Q: The target is the bacterial energy transducer TonB: MRPPVQATVPAPPAPVPAAPAPAAVPMPQAPDPALEASYRDRIRQAVDAHKHYPRMARRLGVEGRVVLAFTLRADGRLAGVRVAESSGSELLDEAALQAVRDAAPFPPFPEGVGRERWDFTLPLYFALDS

The starting minibinder is: SELERIEEALEEQRDRLEDVILAFIDERVEAAGGGVSIPEAMNREDKRRLRAMMRTYMRITAQLREVRKALQ

Predicted starting complex, target first:
Amino acid sequence: MRPPVQATVPAPPAPVPAAPAPAAVPMPQAPDPALEASYRDRIRQAVDAHKHYPRMARRLGVEGRVVLAFTLRADGRLAGVRVAESSGSELLDEAALQAVRDAAPFPPFPEGVGRERWDFTLPLYFALDS
Amino acid sequence: SELERIEEALEEQRDRLEDVILAFIDERVEAAGGGVSIPEAMNREDKRRLRAMMRTYMRITAQLREVRKALQ
């Protein structure tokens, strides 16, 4: 026995299509809410991954929540970003804006979304470790 | 580009000022014994100096925001 070889074979290709085979013809559908929710989660995760707590804010014990509004193009490029709701701290607000800029470009929109531009509203949280 | 050069210069200026401000705070807290809050560690002149440095820091941050907006 190979120690500790995990005899885990990769599962068969995971994506068994959950949806049944197309009926008579593949047809364009209205945007699937689950598809849009999944993409939004990818965007949130990407922005969170580029969020950096400003040193000054950390030293001063400043915490808060920033709500950003930004627009993506279908190819994933950022068309603009602004603060929709301020945390009350310009330090945190600027860090949040920078997180979106640093996360760009984002993944292209999934097939079937059917948008050329997509407006997002995204809260970012800054909290200090205990 | 000229905007990218301006952005880089502003970032460097802000980074240097941030280091100065953080060092100033750390020195005051250390001098007060390390067990006190930042306001408690600072006399009136210390607070005035900190506020002045913070105003400059925020001014540079606002300039960076405008430059980055123009670069989008």
């Amino acid at each position: 026995m190979r120690p500790p070889v995990q005899a885990t074979v990769p599962a068969p290709p995971a994506p068994v299509p959950a949806a049944p085979a197309p009926a008579a013809v593949p047809m364009p559908q209205a945007p699937d809410p689950a598809l849009e929710a999944s993409y939004r989660d990818r965007i949130r995760q990407a922005v969170d991954a580029h969020k950096h707590y400003p040193r000054m804010a950390r030293r001063l014990g400043v915490e808060g929540r920033v709500v950003l509004a930004f627009t993506l193009r279908a190819d994933g490029r950022l068309a603009g970003v602004r603060v929709a709701e301020s945390s009350g701290s310009e330090l945190l607000d600027e860090a949040a804006l920078q997180a979106v800029r640093d996360a760009a470009p984002f993944p292209p929109f999934p097939e079937g979304v059917g948008r050329e531009r997509w407006d997002f509203t995204l809260p970012l949280y800054f909290a200090l470790d205990s | 580009s000229e905007l990218e050069r301006i952005e880089e210069a502003l970032e460097e200026q802000r980074d240097r000022l941030e280091d100065v401000i953080l060092a100033f705070i750390d020195e005051r807290v250390e001098a007060a014994g390390g067990g006190v809050s930042i306001p408690e560690a600072m006399n009136r002149e210390d607070k005035r100096r900190l506020r002045a440095m913070m105003r400059t820091y925020m001014r540079i941050t606002a300039q960076l925001r405008e430059v980055r907006k123009a670069l989008q």

Every structure and outcome here reflects a computational prediction of the interface, with nothing measured in a lab. How does a candidate with the binder substitutions V29W and A62V fare against the start?

A: It is predicted to fare about equally, so the start remains the current lead. Binder position 29, in helix 1, only grazes target R59 as valine or tryptophan, and position 62, in helix 2, has no lasting contact either way. Binder I38 loses its contact with target R59, at no evident cost.

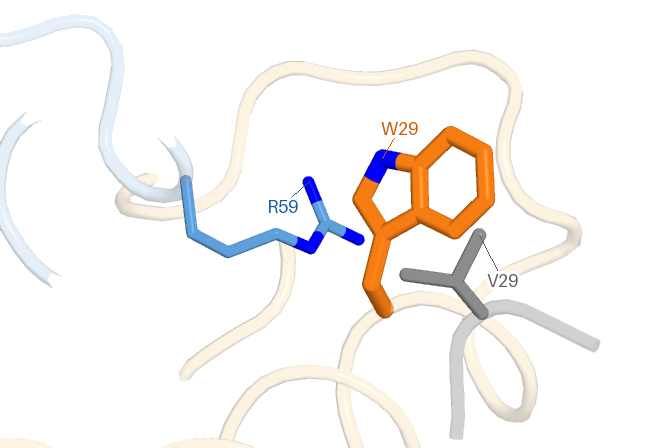
V29W is shown beside target R59, with the old side chain gray, the new one orange and the target's residues blue. The close-ups each come from a single predicted structure, whose polar contacts are dashed; some don't hold up in repeat predictions, and the text doesn't count them.

Q: Does E18Q improve binding over the current lead?

A: No, predicted binding is on a par, and the lead stays. In helix 1, binder E18 rests against target R55 and M56 and forms a salt bridge with R55. Glutamine, similar in size but neutral, keeps the packing without the bridge, suggesting that this charge pair is dispensable. Binder I38 again leaves target R59.

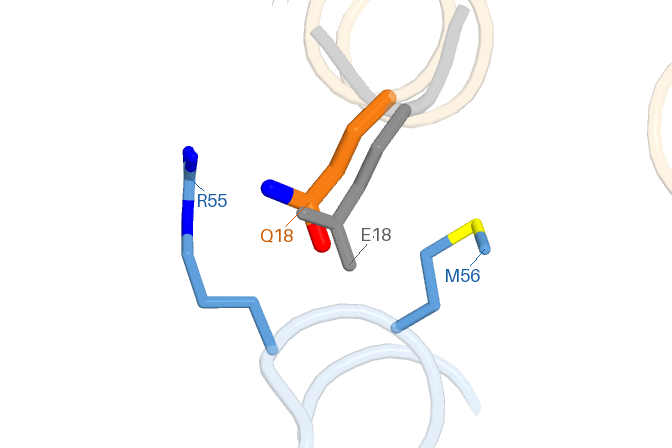
E18Q is shown with target R55 and M56.

Q: Does E18T strengthen the binder's hold?

A: No, modelled binding stays roughly where it was, and the substitution is not kept. The shorter threonine still lies against target R55 but gives up both the salt bridge and the contact with target M56. Position 18 apparently needs neither glutamate's charge nor its reach.

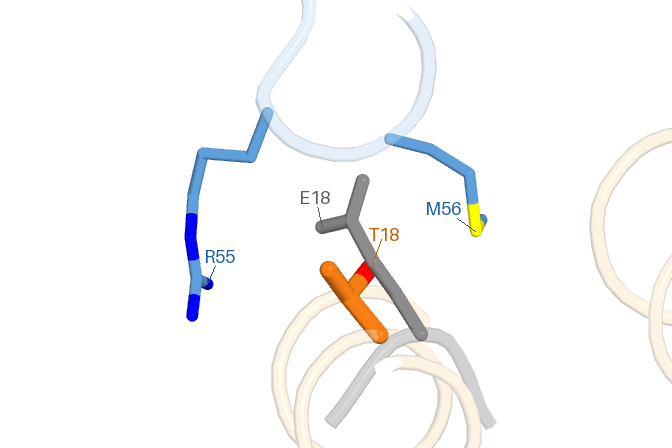
E18T is shown with target R55 and M56.

Q: Would E18K with A62W bind any differently from the current lead?

A: Yes, more weakly by prediction, so both are dropped. Binder K18 merely brushes target M56, and target R55 loses its salt bridges to binder positions 18 and 19. Binder W62, like the alanine, makes no stable contact. Repulsion between lysine and target R55 is a plausible cause, since neutral replacements are tolerated, but the lysine is not tested alone.

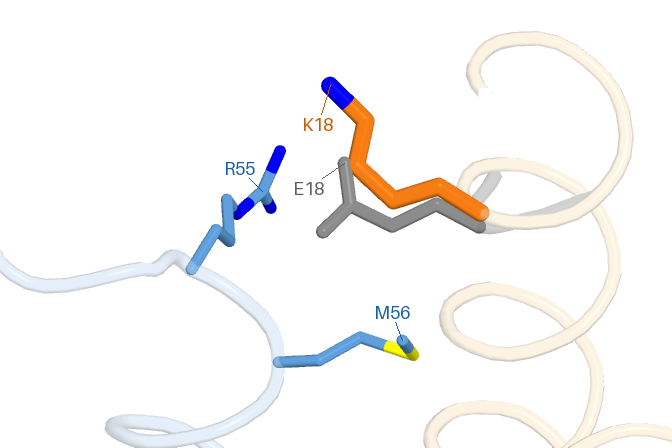
E18K is shown with target R55 and M56.

Q: After L22W, does the binder bind more or less avidly?

A: Far less avidly, the prediction suggests, so leucine stays. Binder L22, in helix 1, nestles among target R55, M56 and R59, where it can meet the methionine and the arginines' hydrocarbon stems. With tryptophan, the binder cannot be placed reliably, leaving no new contacts to interpret. The large ring may simply not fit.

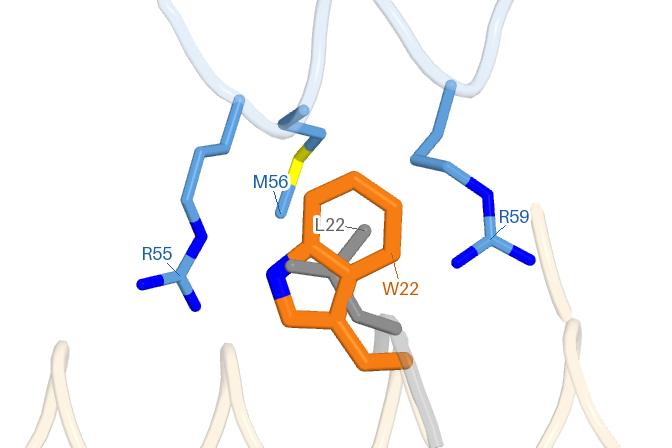
L22W is shown with target R55, M56 and R59.

Q: What would you anticipate from L22E with I25A?

A: A decline in computed binding, which leaves the lead unchanged. Binder E22 trades leucine's packing for a salt bridge with target R59. One turn along, position 25 gives up its packing on that arginine and only skims target L60. Binder E18's packing and D19's bridge with target R55 also go, as does binder T61's contact with target E94. The new charge pair seemingly cannot replace the nonpolar contacts, though each substitution's share is unknown.

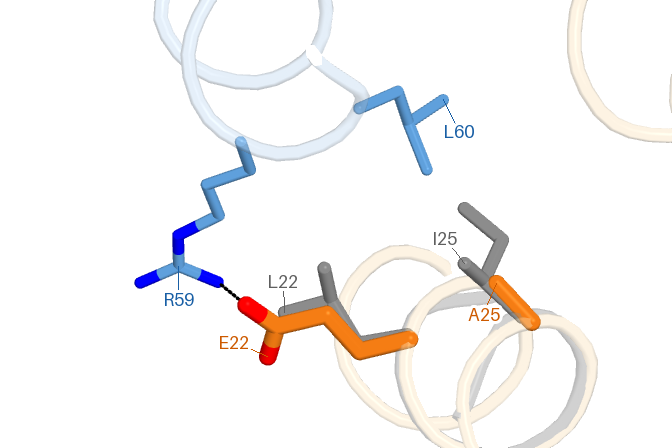
L22E and I25A are shown with target R59 and L60, with the old binder overlaid on the new pose.

Q: How does the R68Y candidate fare against the current lead?

A: It is predicted to fare better and becomes the current lead. Near the end of helix 2, binder R68 hardly reaches target Q98, whereas tyrosine packs against target R101. An aromatic ring can lie well against arginine, and removing a positive charge near that residue may also help.

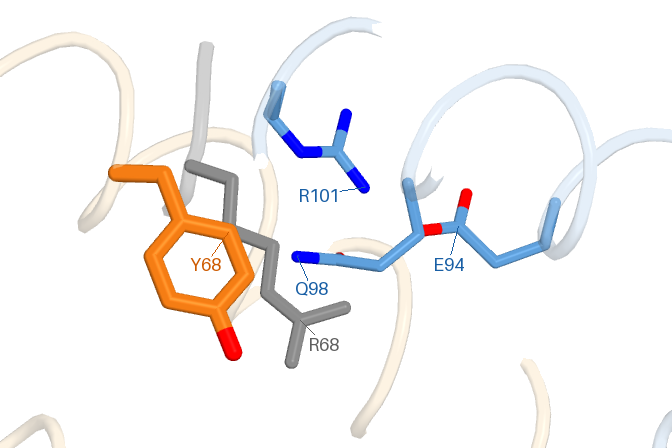
R68Y is shown with target E94, Q98 and R101.

Q: Does adding V29S and T61K improve binding?

A: No, predicted binding declines, and neither is kept. Binder position 29 still only grazes target R59, while K61 in helix 2 rests on target E94 as threonine does, gaining no salt bridge despite the opposite charges. Binder E18 loses its packing and bridge with target R55, and binder I38 leaves target R59. The local contacts do not reveal which substitution is responsible.

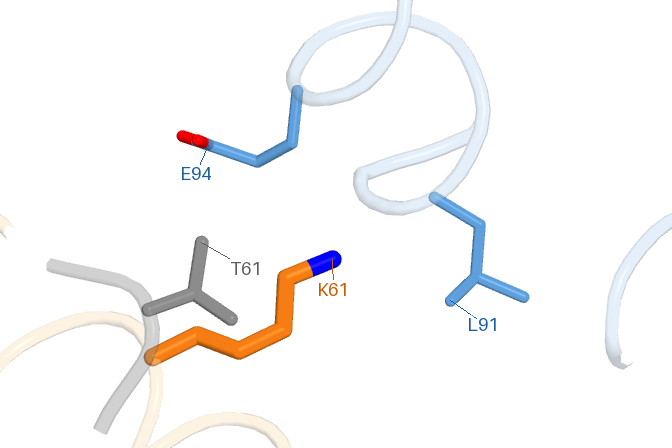
T61K is shown with target L91 and E94.

Q: Does D26S strengthen the hold on the target?

A: No, modelled binding gets far weaker, so aspartate stays. Binder D26, in helix 1, forms a salt bridge with target R59, while serine finds no steady partner and the binder shifts. Binder D19 now pairs with target R59, binder D15 with target R55, and binder L22 meets target L60. Meanwhile, binder E18 and L22 stop packing against target R55, and binder I25 leaves target R59. The original bridge probably holds the helix in register.

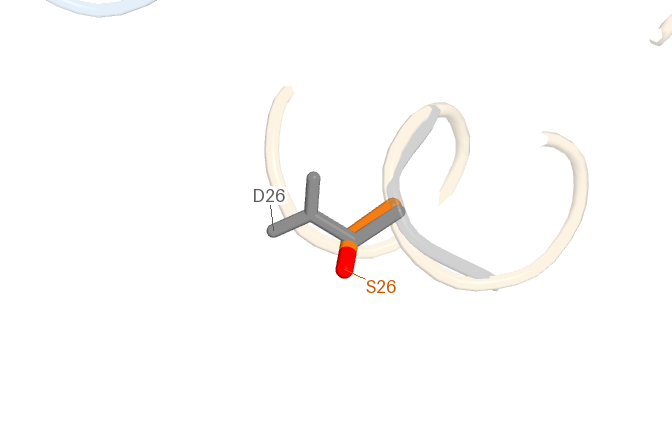
D26S is shown with the old binder overlaid on the new pose and no target residue near enough to draw.

Q: Would M54W with Y68E bind any differently?

A: Yes, far more weakly by prediction, and both are discarded. In helix 2, binder W54 keeps methionine's contact with target M56 and adds target L91, but binder E68 scarcely reaches target R101. Binder E18 also loses target M56, and binder I38 loses target R59. Removing the tyrosine ring probably hurts, and tryptophan's bulk may disturb its neighbors, but the two effects are not separated.

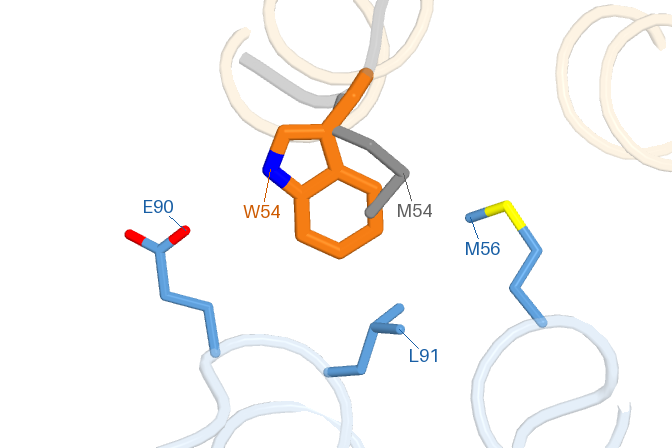
M54W is shown with target M56, E90 and L91.

Q: After Y57H, is binding more or less avid?

A: More avid, the prediction suggests, so Y57H joins R68Y in the current lead. In helix 2, binder Y57 lies against target M56 and L91. The smaller histidine keeps only the M56 contact, and binder E18 stops packing against target R55. These losses do not explain the gain.

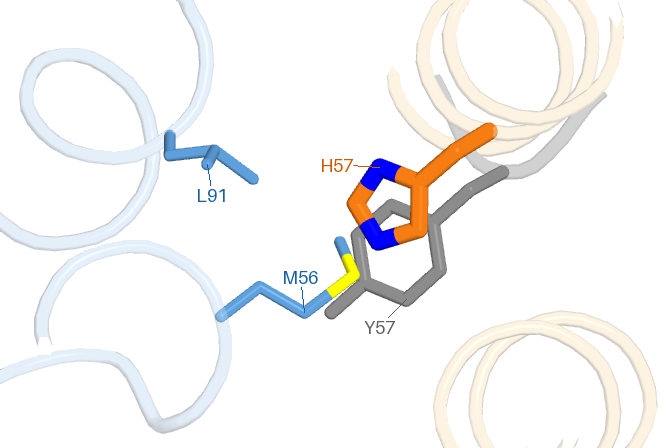
Y57H is shown with target M56 and L91.

Q: What outcome would you expect from I38S?

A: A decline in computed binding, so isoleucine stays. From the loop between the helices, binder I38 covers target R59 and L60, whereas the small, polar serine holds neither. Binder P39 comes to rest on target L60 but apparently cannot make up for the lost hydrophobic side chain.

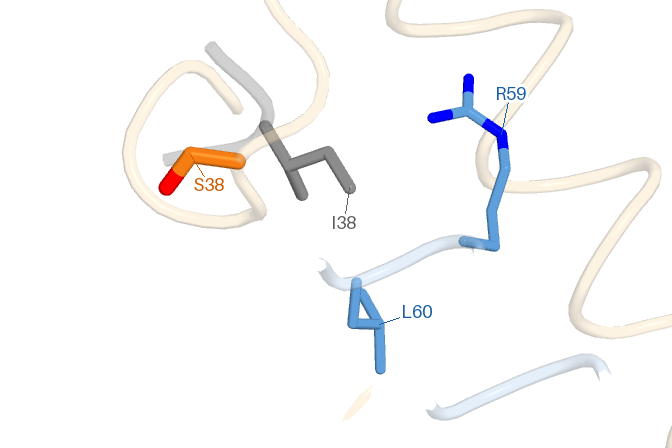
I38S is shown with target R59 and L60.

Q: How does I6R fare compared with the current lead?

A: About equally in the prediction, and it is not carried forward. Binder position 6, early in helix 1, has no persistent target contact as isoleucine or arginine, which likely explains why such a different side chain matters so little.

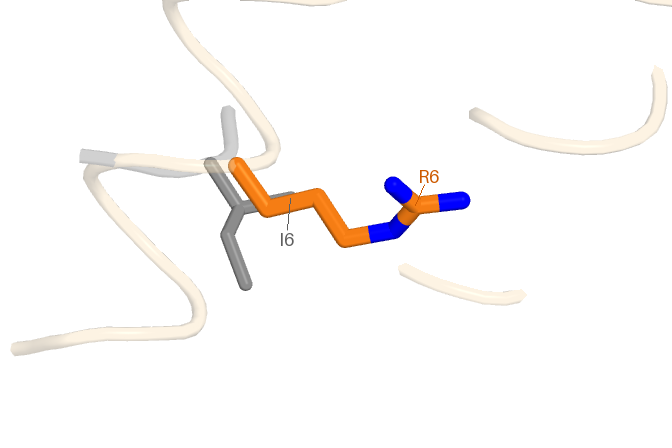
I6R is shown with no target residue close enough to draw.

Q: Does the candidate with E18T and I21V have improved binding?

A: No, predicted binding is on a par, so the lead stands. Binder T18 gives up the bridge to target R55 and the packing against target M56, only brushing both. At position 21 in helix 1, valine preserves isoleucine's contact with target M56, so a slightly smaller hydrophobic residue seems sufficient.

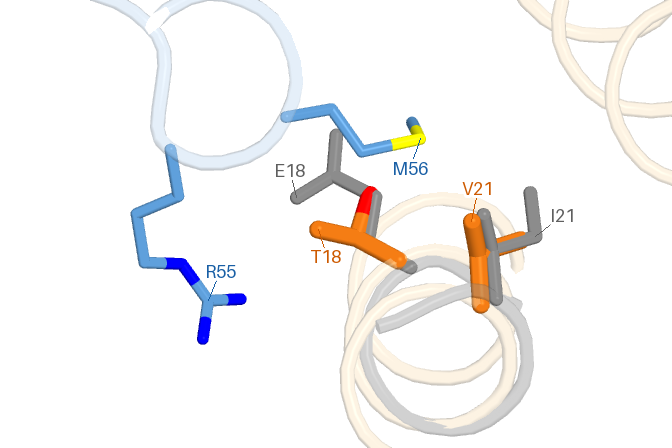
E18T and I21V are shown with target R55 and M56.

Q: Does E18T alone strengthen the current lead's hold?

A: No, modelled binding stays about level, and binder E18 is retained. Threonine again replaces the bridge and packing with glancing contacts to target R55 and M56. This suggests that the previous pair is not hiding a gain offset by a loss.

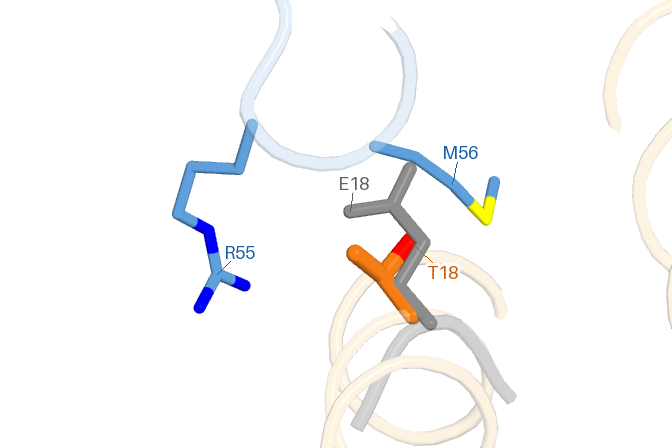
E18T is shown beside target R55 and M56.

Q: Would L50F with Q72L make the binder bind any differently?

A: Yes, more strongly by prediction, and both enter the current lead. In helix 2, binder L50 has no steady contact, but phenylalanine reaches target L60. At the binder's C-terminus, Q72 only skims target L78, while leucine settles against target L78, A79 and G80. Both add nonpolar contact, so either or both could account for the gain.

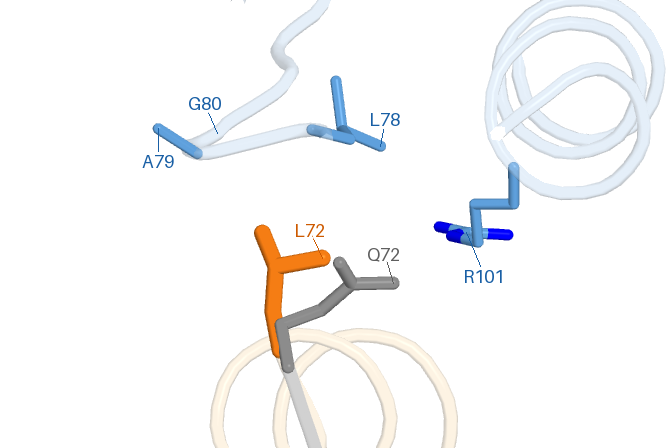
Q72L is shown with target L78, A79, G80 and R101.

Q: After R65S and L72A, does the binder bind more or less avidly?

A: Less avidly, the prediction suggests, so neither is kept. In helix 2, binder R65 bridges to target E94 and lies against target L97, although it sits near the like charge of target R101. Serine loses these contacts, and binder A72 loses the patch at target L78, A79 and G80. Both side chains appear too short, though their separate costs are unknown.

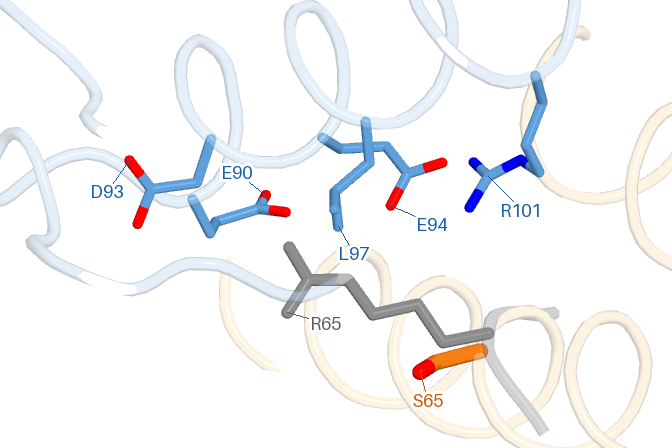
R65S is shown with target E90, D93, E94, L97 and R101.

Q: Which design is best overall?

A: The one carrying L50F, Y57H, R68Y and Q72L, which has a confidently modelled interface and is predicted to bind far better than the start. Its sequence is: SELERIEEALEEQRDRLEDVILAFIDERVEAAGGGVSIPEAMNREDKRRFRAMMRTHMRITAQLREVYKALL

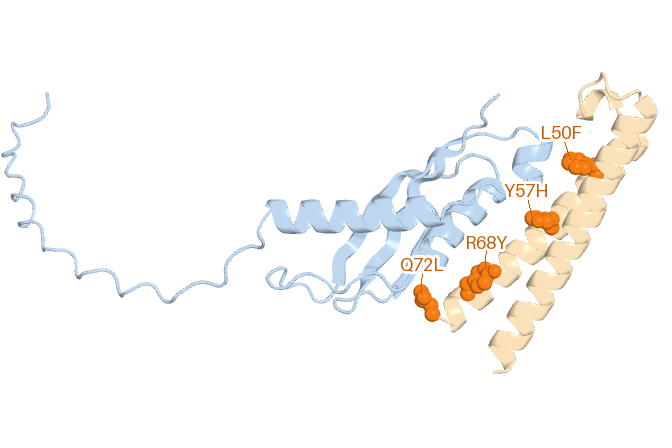
The whole final complex is shown with the target pale blue, the binder pale orange and the side chains that differ from the start as orange spheres.

Q: What does this target want from a binder?

A: The predictions favor nonpolar packing around target R55, M56, R59 and L60, held in place by an acidic residue. On the binder, that means leucine at 22, hydrophobic support from positions 21, 25, 38 and 54, and aspartate at 26 to pair with target R59. Binder position 18 tolerates glutamine or threonine, and position 21 accepts valine.

Further along the binder, they favor histidine over tyrosine at 57 and an aromatic ring at 68 against target R101. Binder F50 and L72 are favored as a pair, reaching target L60 and target L78 to G80 respectively, alongside binder R65 bridging to target E94.

They argue most strongly against tryptophan at binder position 22 and serine at 26, and also against serine at 38. From paired substitutions only, they caution against lysine at 18 or 61, glutamate at 22 or 68, tryptophan at 54, and shortening the side chains at 25, 65 or 72.